Nanobody designs against a Massilia response regulator receiver domain

The starting design was a 113-residue nanobody (VHH), modeled against a response regulator receiver domain-containing protein from an unclassified Massilia. It sat across a target loop and the neighboring helices, using all three CDRs and part of its framework. All structures here were computed rather than measured, so every effect on binding is a prediction too.

Target sequence: MSSSPHRIALVENDLPTNRALARLLRAHGYAVDAFVSAEQLLTLAPGATFDCLLLDIDLDGMSGLALQEMLVHQGDRTPVIFITGRDHPEARQRATRLGCSSFLCKPVSSALLVAAIRSATAGLPLH

Starting design: DVQLQASGGGSVQAGGSLRLSCVASQNISDLVAMGWYRQVPGSQRERVALIVRFIKEYAGSVEGRFTISRDNAKNSIYLQMNNLKPEDSAVYYCRAIGRTTYWGQGTQVTVSS

In silico complex, binder last:
């Protein structure tokens, strides 16, 4: 039985950023499912299992924070890393209360992002 | 396609209240999210309130004053707007989000000081 890489769900509404992040993560060996909205994730991947969610807070519809709150309410313990263009203390506090793994501000370096994912997926087996 | 009909706009003095309604042509239980956005001339539409299942999310500027609600039996959502301010004056749009996004026609809200 061969192992599979950790599977990341990426949610980012800005297509150039979405594609750049997906390419970067794949170059580091992750399996990446990329979505342009929280709603697209909920519609296209019901019941899908991810090792980590990488969420933009500043989404056009449902925010990344509201998505995490929904998942937590449903008992989903998948680690969440937030990426945001603005560091608002209220958003950081809410993310912390919801139990996010990391809260990162754009622009984020590849090294910082990969380190955050490694920390979030520590102890999870490869698939 | 989902068709959305928004109503309930009008003119009101500051401190007043209005209730917006949006009726969908299809069963709203099939939609991921529904909500209200607003736009003043020369600006982008901004999210005012969104409801996804049981999660309600509000813009900071309206939290505590506006309440979104859903009535699945009437295929409708509502926006109760209390303690209105001149800054709330805008065209308000109903939005439905599923695999694609749908917009209703706007309804004007005007709040005079």
């Amino acid at each position: 039985m061969s192992s599979s890489p950790h599977r990341i769900a990426l949610v980012e509404n800005d297509l150039p950023t979405n594609r750049a992040l997906a390419r970067l993560l794949r170059a580091h060996g992750y399996a990446v499912d990329a979505f342009v909205s929280a709603e697209q994730l909920l519609t296209l991947a019901p019941g899908a299992t991810f090792d980590c969610l990488l969420l933009d807070i500043d989404l056009d519809g449902m925010s990344g924070l509201a998505l995490q709150e929904m998942l937590v309410h449903q008992g989903d313990r998948t680690p969440v890393i937030f990426i945001t263009g603005r560091d608002h203390p209220e958003a950081r506090q809410r993310a912390t209360r919801l139990g996010c793994s990391s809260f990162l501000c754009k622009p984020v370096s590849s090294a910082l992002l990969v380190a955050a994912i490694r920390s979030a997926t520590a102890g999870l087996p490869l698939h | 396609d989902v068709q959305l009909q928004a109503s309930g706009g009008g003119s009101v003095q500051a401190g007043g209240s209005l209730r917006l309604s949006c009726v969908a042509s299809q069963n709203i239980s099939d939609l991921v999210a529904m909500g209200w956005y607003r736009q003043v001339p020369g600006s982008q539409r901004e999210r005012v309130a969104l409801i996804v299942r049981f999660i309600k999310e509000y813009a900071g500027s309206v939290e505590g004053r506006f309440t979104i609600s859903r009535d699945n039996a009437k295929n409708s959502i509502y926006l109760q707007m209390n303690n209105l301010k001149p800054e709330d004056s805008a065209v308000y749009y109903c939005r439905a989000i599923g695999r694609t996004t749908y917009w209703g026609q706007g309804t004007q809200v005007t709040v005079s000081s």

Numbering runs sequentially along each chain and follows no antibody scheme. At the target loop, binder framework residues Y37 and R47 hydrogen-bonded to the backbone of D60 and G61, respectively, and binder R95 formed a salt bridge with D60. In CDR2, L50, V52, R53, F54 and I55 covered a patch made of target G61, M62, E69, M70 and H73, while binder E57 engaged target S63 and R94. Binder V32 and I97 rested against target E39, and binder R99 against target T43. Each design below was made from the best one so far, called the parent.

1. The first design combined V52→I in CDR2 with G98→Y in CDR3. V52 had rested on target M62 and M70, and G98 had grazed target T43. Predicted engagement of the target waned sharply, and the parent was kept. The variant had no reliable pose from which to read contacts. Both mutations added bulk, so crowding was plausible at either site.

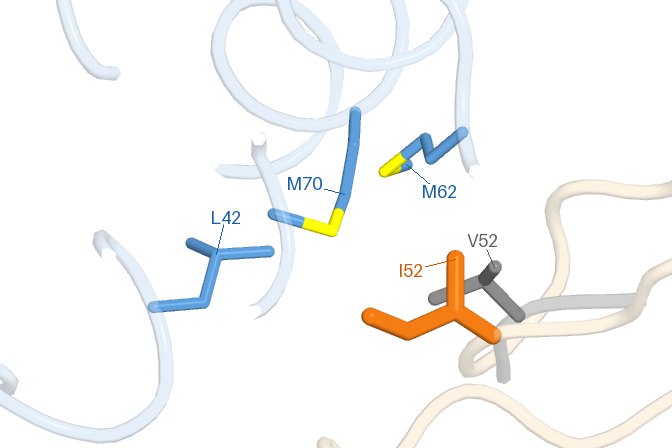
Binder V52→I beside target L42, M62 and M70, with the old side chain in gray, the new one in orange and target residues in blue. The close-ups each come from a single predicted structure, whose polar contacts are dashed; the description keeps to bonds found in a majority of the models.

2. G98→S and R99→A changed adjacent CDR3 residues, of which G98 had brushed target T43 and R99 had leaned on it. Modeling suggested that the binder gained affinity, and this design became the parent. S98 lightly touched target S37, E39, Q40 and T43, A99 settled against target L44, and binder A33 gained contact with target E39. A methyl group may have suited the leucine surface better than a long, charged side chain, although the two mutations were not separated.

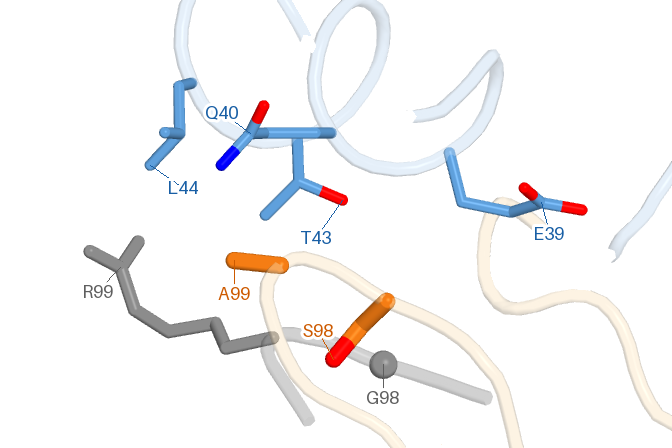
Binder R99→A and G98→S with target E39, Q40, T43 and L44.

3. F54→L shrank a CDR2 residue that had lain against target M70 and H73, while S98→T added a methyl group to the serine skimming target S37, E39, Q40 and T43. For this pair, the predicted binding verdict was unfavorable, and neither was kept. L54 had no persistent contact, T98 only grazed target E39, and binder I55 lost contact with target E69. Leucine probably lacked the ring's reach, and branching at 98 may also have contributed.

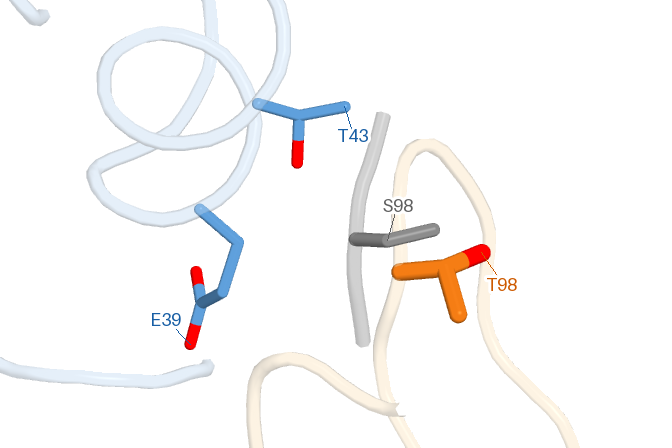
Binder S98→T with target E39 and T43.

4. A33→E in CDR1 came with S98→A. A33 had sat against target E39, one of the residues that S98 also brushed. The affinity prediction was a steep decline from the parent, which was retained. No dependable pose emerged. Placing a carboxylate beside target E39 could have caused repulsion and crowding, though the loss of the serine hydroxyl was not assessed alone.

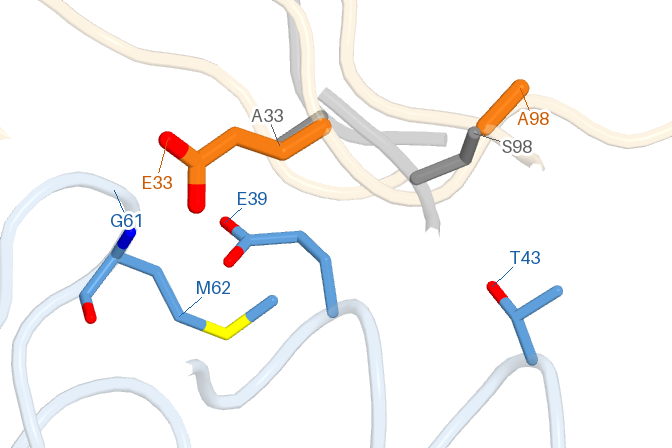
Binder A33→E and S98→A, laid onto the parent's pose, with target E39, T43, G61 and M62.

5. E57→K was paired with I97→P. E57 had hydrogen-bonded to the backbone and side chain of target S63 and touched A66, while I97 had rested on target E39. Computed engagement fell away sharply, and the design was dropped. The binder could not be placed with confidence. Lysine's side chain cannot accept hydrogen bonds and might have been repelled by target R94, while proline could have distorted CDR3.

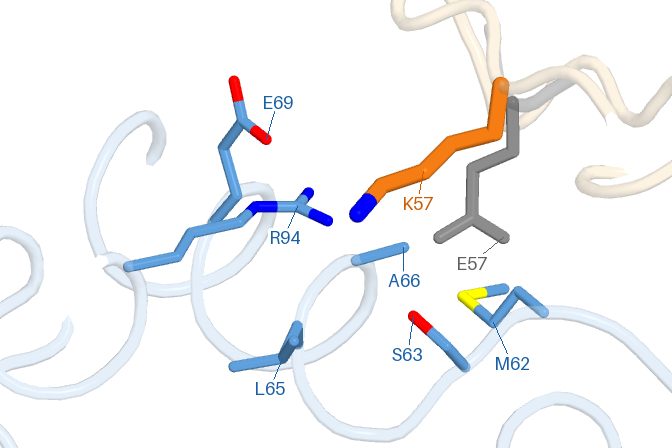
Binder E57→K, laid onto the parent's pose, with target M62, S63, L65, A66, E69 and R94.

6. This design joined L31→K in CDR1 to F54→L. L31 had only just reached target L42, and F54 had covered target M70 and H73. Modeling suggested a large loss of affinity, so the parent stayed. There was no trustworthy pose. The loss exceeded that of design 3, which shared F54→L, hinting that a charge near the nonpolar target L42 carried a cost of its own.

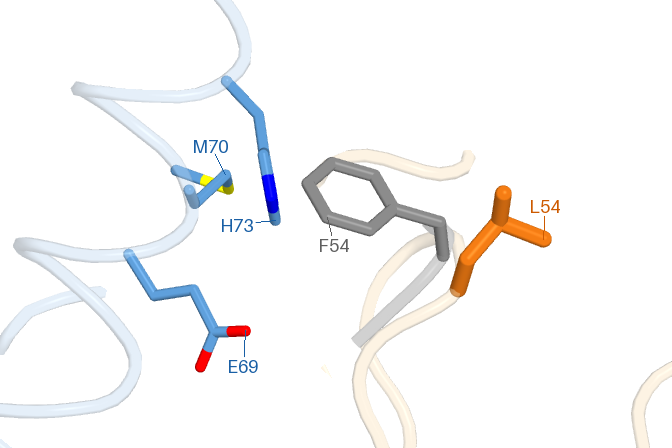
Binder F54→L with target E69, M70 and H73.

7. L50→T and R95→H altered two residues facing the target loop, where L50 had contacted M62 and R95 had formed the salt bridge with D60. The computed verdict on binding was strongly unfavorable, and both were discarded. No convincing pose was found. Threonine offers methionine less nonpolar surface, and histidine is shorter than arginine and mostly uncharged, so either could have loosened the hold on the loop.

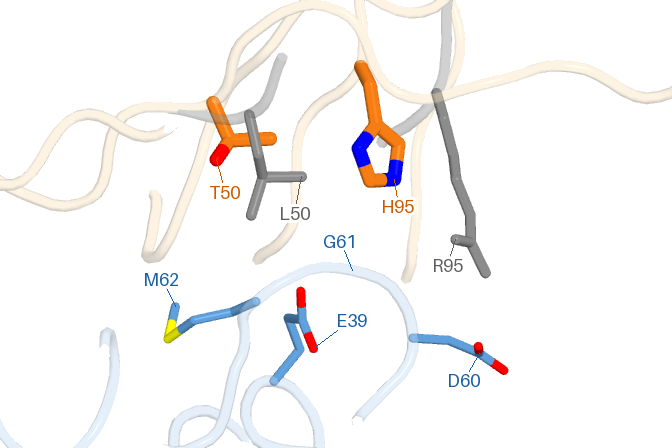
Binder L50→T and R95→H with target E39, D60, G61 and M62.

8. A33→S and A99→P replaced alanines that had touched target E39 and L44, respectively. Predicted affinity showed no real departure from the parent, which remained in place. S33 only grazed target E39, P99 lay against target T43, and binder E57 lost its contact with target A66. Both compact replacements seemed tolerable, although opposing effects could have canceled out.

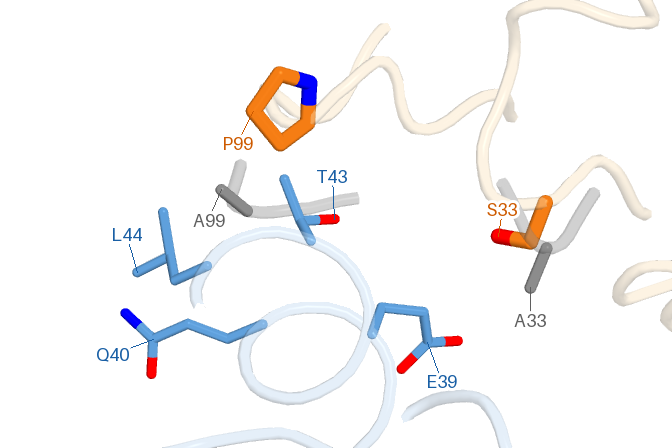
Binder A99→P and A33→S with target E39, Q40, T43 and L44.

9. V52→A, made alone, trimmed the side chain that had rested on target M62 and M70. Modeled engagement of the target intensified, and the variant became the parent. A52 made only glancing contact with the methionines, but binder V32 gained contact with target L42 and binder F54 with target Q74. Less bulk at 52 probably let the surrounding surface settle closer, a reading consistent with design 1, which had enlarged this residue.

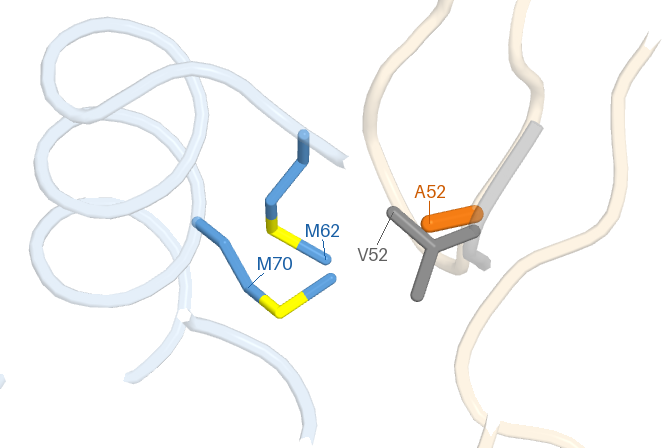
Binder V52→A with target M62 and M70.

10. A99→M lengthened the CDR3 residue that by now sat against both T43 and L44 of the target. Modeling suggested that the binder lost much of its affinity, and alanine was kept. The variant's placement was uncertain. Methionine may have been too large for the spot alanine occupied, but the starting design had accommodated arginine here, so length alone was an incomplete explanation.

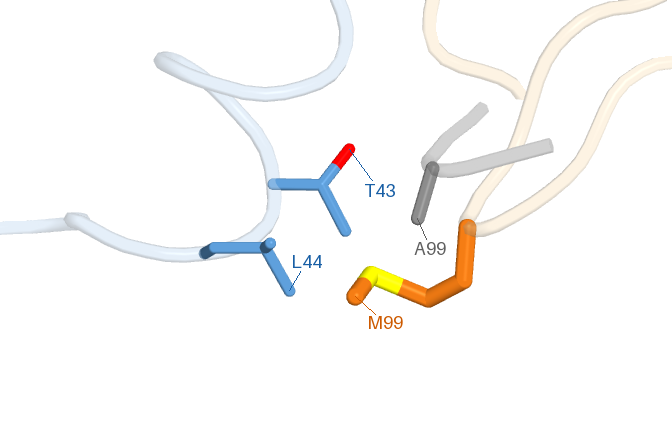
Binder A99→M, laid onto the parent's pose, with target T43 and L44.

11. L50→Y and E57→Q both fell in CDR2. L50 had lain over target G61 and M62, and E57 had hydrogen-bonded to target S63 and formed a salt bridge with target R94. The predicted verdict was heavily against this pair, and the parent stood. The binder adopted a different pose, with Y50 against target Q40 and T43, and Q57 touching and hydrogen-bonding to target Q40. A bulky ring over the loop, the missing negative charge, or both may have undermined the original arrangement.

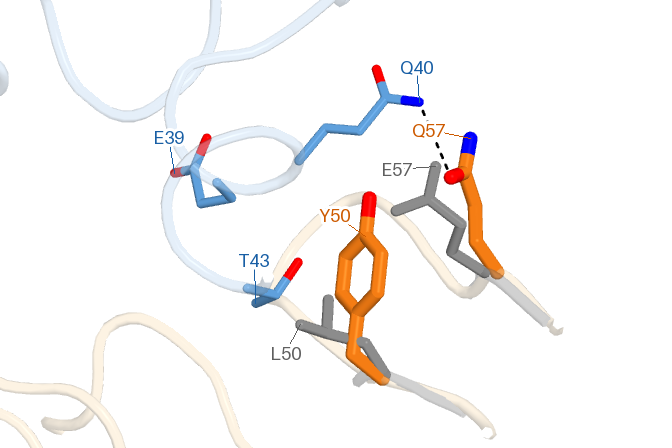
Binder L50→Y and E57→Q, with the parent laid onto the variant's pose, beside target E39, Q40 and T43.

12. A33→F added a ring where alanine had met target E39, and F54→L removed one that had met target H73 and Q74. Expected affinity dropped far below the parent's, and the design was set aside. No pose was reliable enough to interpret. Phenylalanine may have overfilled the space beside target E39, adding to any cost of leucine at 54.

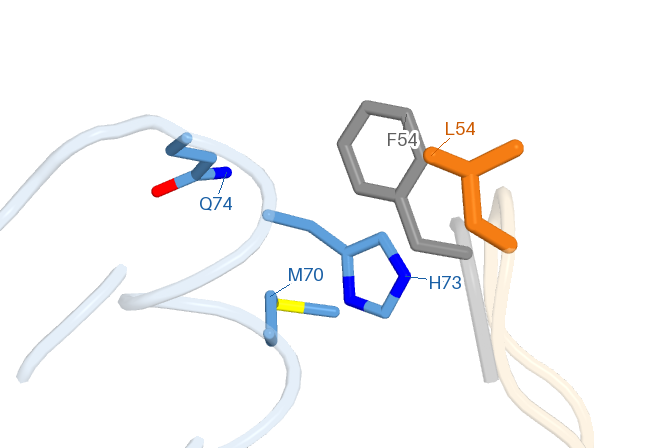
Binder F54→L, laid onto the parent's pose, with target M70, H73 and Q74.

13. A99→V put a branched side chain in place of the alanine lying on target T43 and L44. Predicted engagement waned, and the parent was unchanged. V99 kept the contact with target T43 but lost L44. Branching next to the backbone may have hindered a close fit. The missing contact was probably not the whole reason, since proline had also lacked it in the neutral design 8.

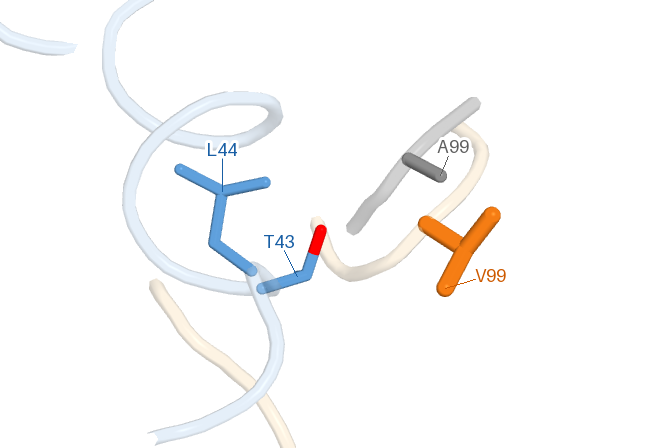
Binder A99→V with target T43 and L44.

14. E57→D kept the charge but removed one methylene from the side chain that had bonded to target S63 and R94. Modeling indicated a severe loss of affinity, so glutamate stayed. The binder had no well-defined pose. This single mutation suggested that negative charge was not enough, and that the carboxylate needed glutamate's length to reach its partners.

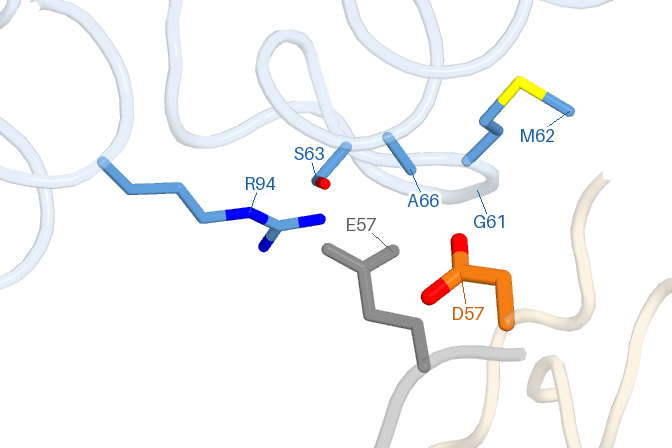
Binder E57→D with target G61, M62, S63, A66 and R94.

15. R95→T and S98→M were made together in CDR3. R95 had held target D60 through a salt bridge and a hydrogen bond to its backbone, and S98 had skimmed target E39, Q40 and T43. The modeled binding verdict was very unfavorable, and neither mutation went forward. No credible pose resulted. Losing the bonds to D60 and forcing a long side chain against the target helix were both possible causes.

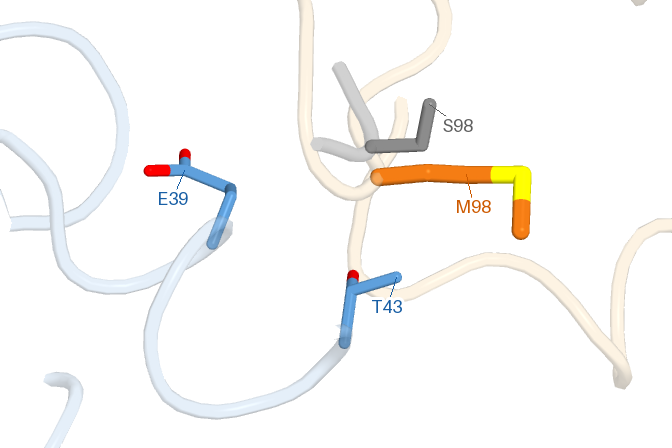
Binder S98→M with target E39 and T43.

16. A33→S was combined with I97→F, replacing two residues that had both rested on target E39. The affinity prediction was an improvement over the parent, and both mutations were carried forward. S33 touched and hydrogen-bonded to target E39, while F97 spread across target E39, D60 and G61. Binder A52 closed onto target M62, although F54 lost target Q74 and binder R95 lost both bonds to target D60. The broader ring and new hydrogen bond apparently outweighed those losses. Serine had made no such bond in design 8, so its value may have depended on its surroundings.

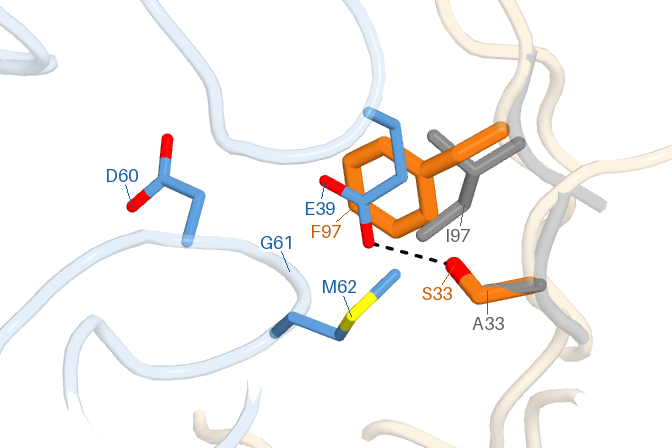
Binder I97→F and A33→S with target E39, D60, G61 and M62.

17. I55→V shortened a CDR2 residue that had spanned target A66, E69 and M70, and S98→G removed the side chain brushing target E39, Q40 and T43. Computed engagement weakened, leaving design 16 as the parent. V55 retained only target E69, while the G98 backbone hydrogen-bonded to target T43. Reduced nonpolar contact at 55 was a likely cause, though glycine's flexibility may also have mattered.

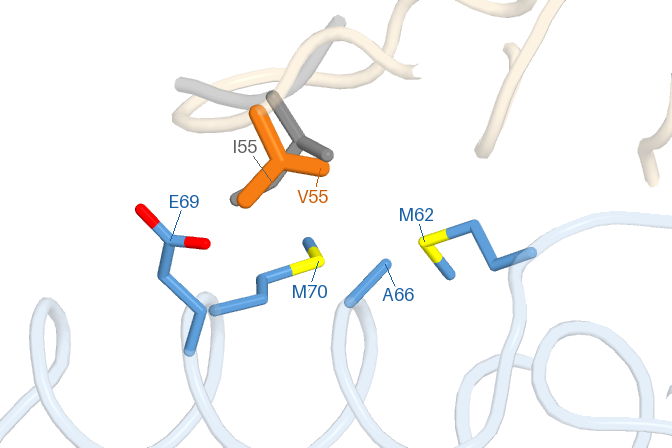
Binder I55→V with target M62, A66, E69 and M70.

18. R53→G in CDR2 was paired with T101→S in CDR3. R53 had been in marginal contact with target M70, and T101 had made no lasting contact. Modeling suggested that the binder gained affinity, and this design replaced the parent. Neither new residue consistently touched the target, so the contacts did not explain the gain. Glycine may have eased the CDR2 turn, but its effect was not isolated.

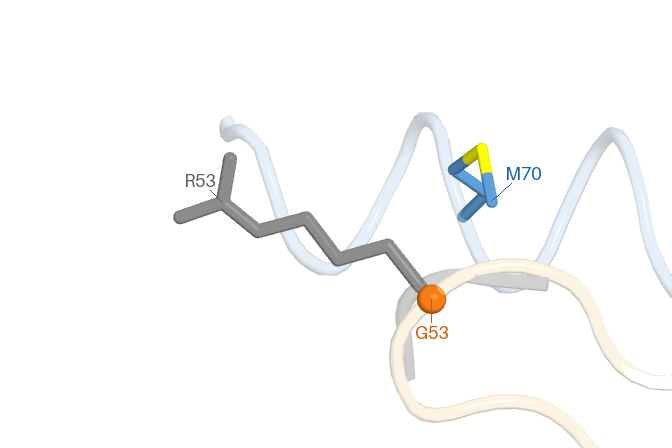
Binder R53→G with target M70.

Design 18 was the best overall, with a confidently modeled interface and predicted binding far better than that of the starting design. It carried A33→S, V52→A, R53→G, I97→F, G98→S, R99→A and T101→S.

Final design: DVQLQASGGGSVQAGGSLRLSCVASQNISDLVSMGWYRQVPGSQRERVALIAGFIKEYAGSVEGRFTISRDNAKNSIYLQMNNLKPEDSAVYYCRAFSATSYWGQGTQVTVSS

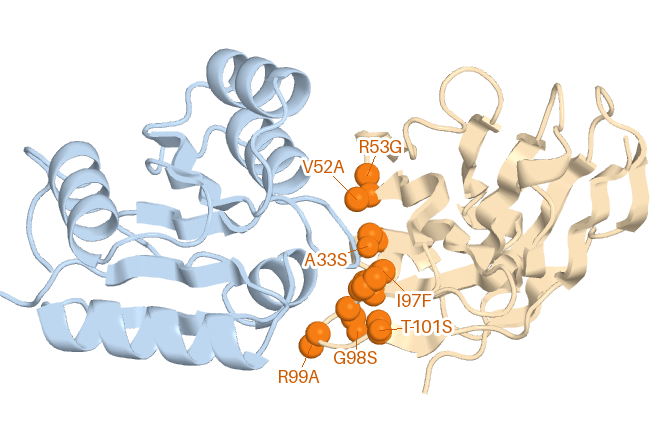
The whole final complex, with the target in pale blue, the binder in pale orange and side chains that differ from the start as orange spheres.

Against this target, the predictions favored polar anchors on the D60–S63 loop, surrounded by closely fitted packing. The clearest preference was for glutamate at binder position 57, long enough to reach target S63 and R94. Binder Y37 and R47 bonded to the loop backbone, and V32 met target E39 and L42, though these were never varied. Around target M62, M70 and H73, the favored binder surface combined a small alanine at 52 with the larger hydrophobic L50, F54 and I55. Along the target helix from E39 to L44, it paired a small hydrogen-bond donor at 33 with an aromatic ring at 97, followed by serine at 98 and alanine at 99.

The predictions argued directly against shortening binder E57 or placing valine or methionine at 99. With less certainty, because the mutations came in pairs, they disfavored acidic or bulky residues at 33, large ones at 98, lysine at 31, proline at 97, extra bulk at 52, threonine or tyrosine at 50, and smaller side chains at 54 or 55. Both designs that replaced binder R95 also fared poorly, although the best design did without its salt bridge.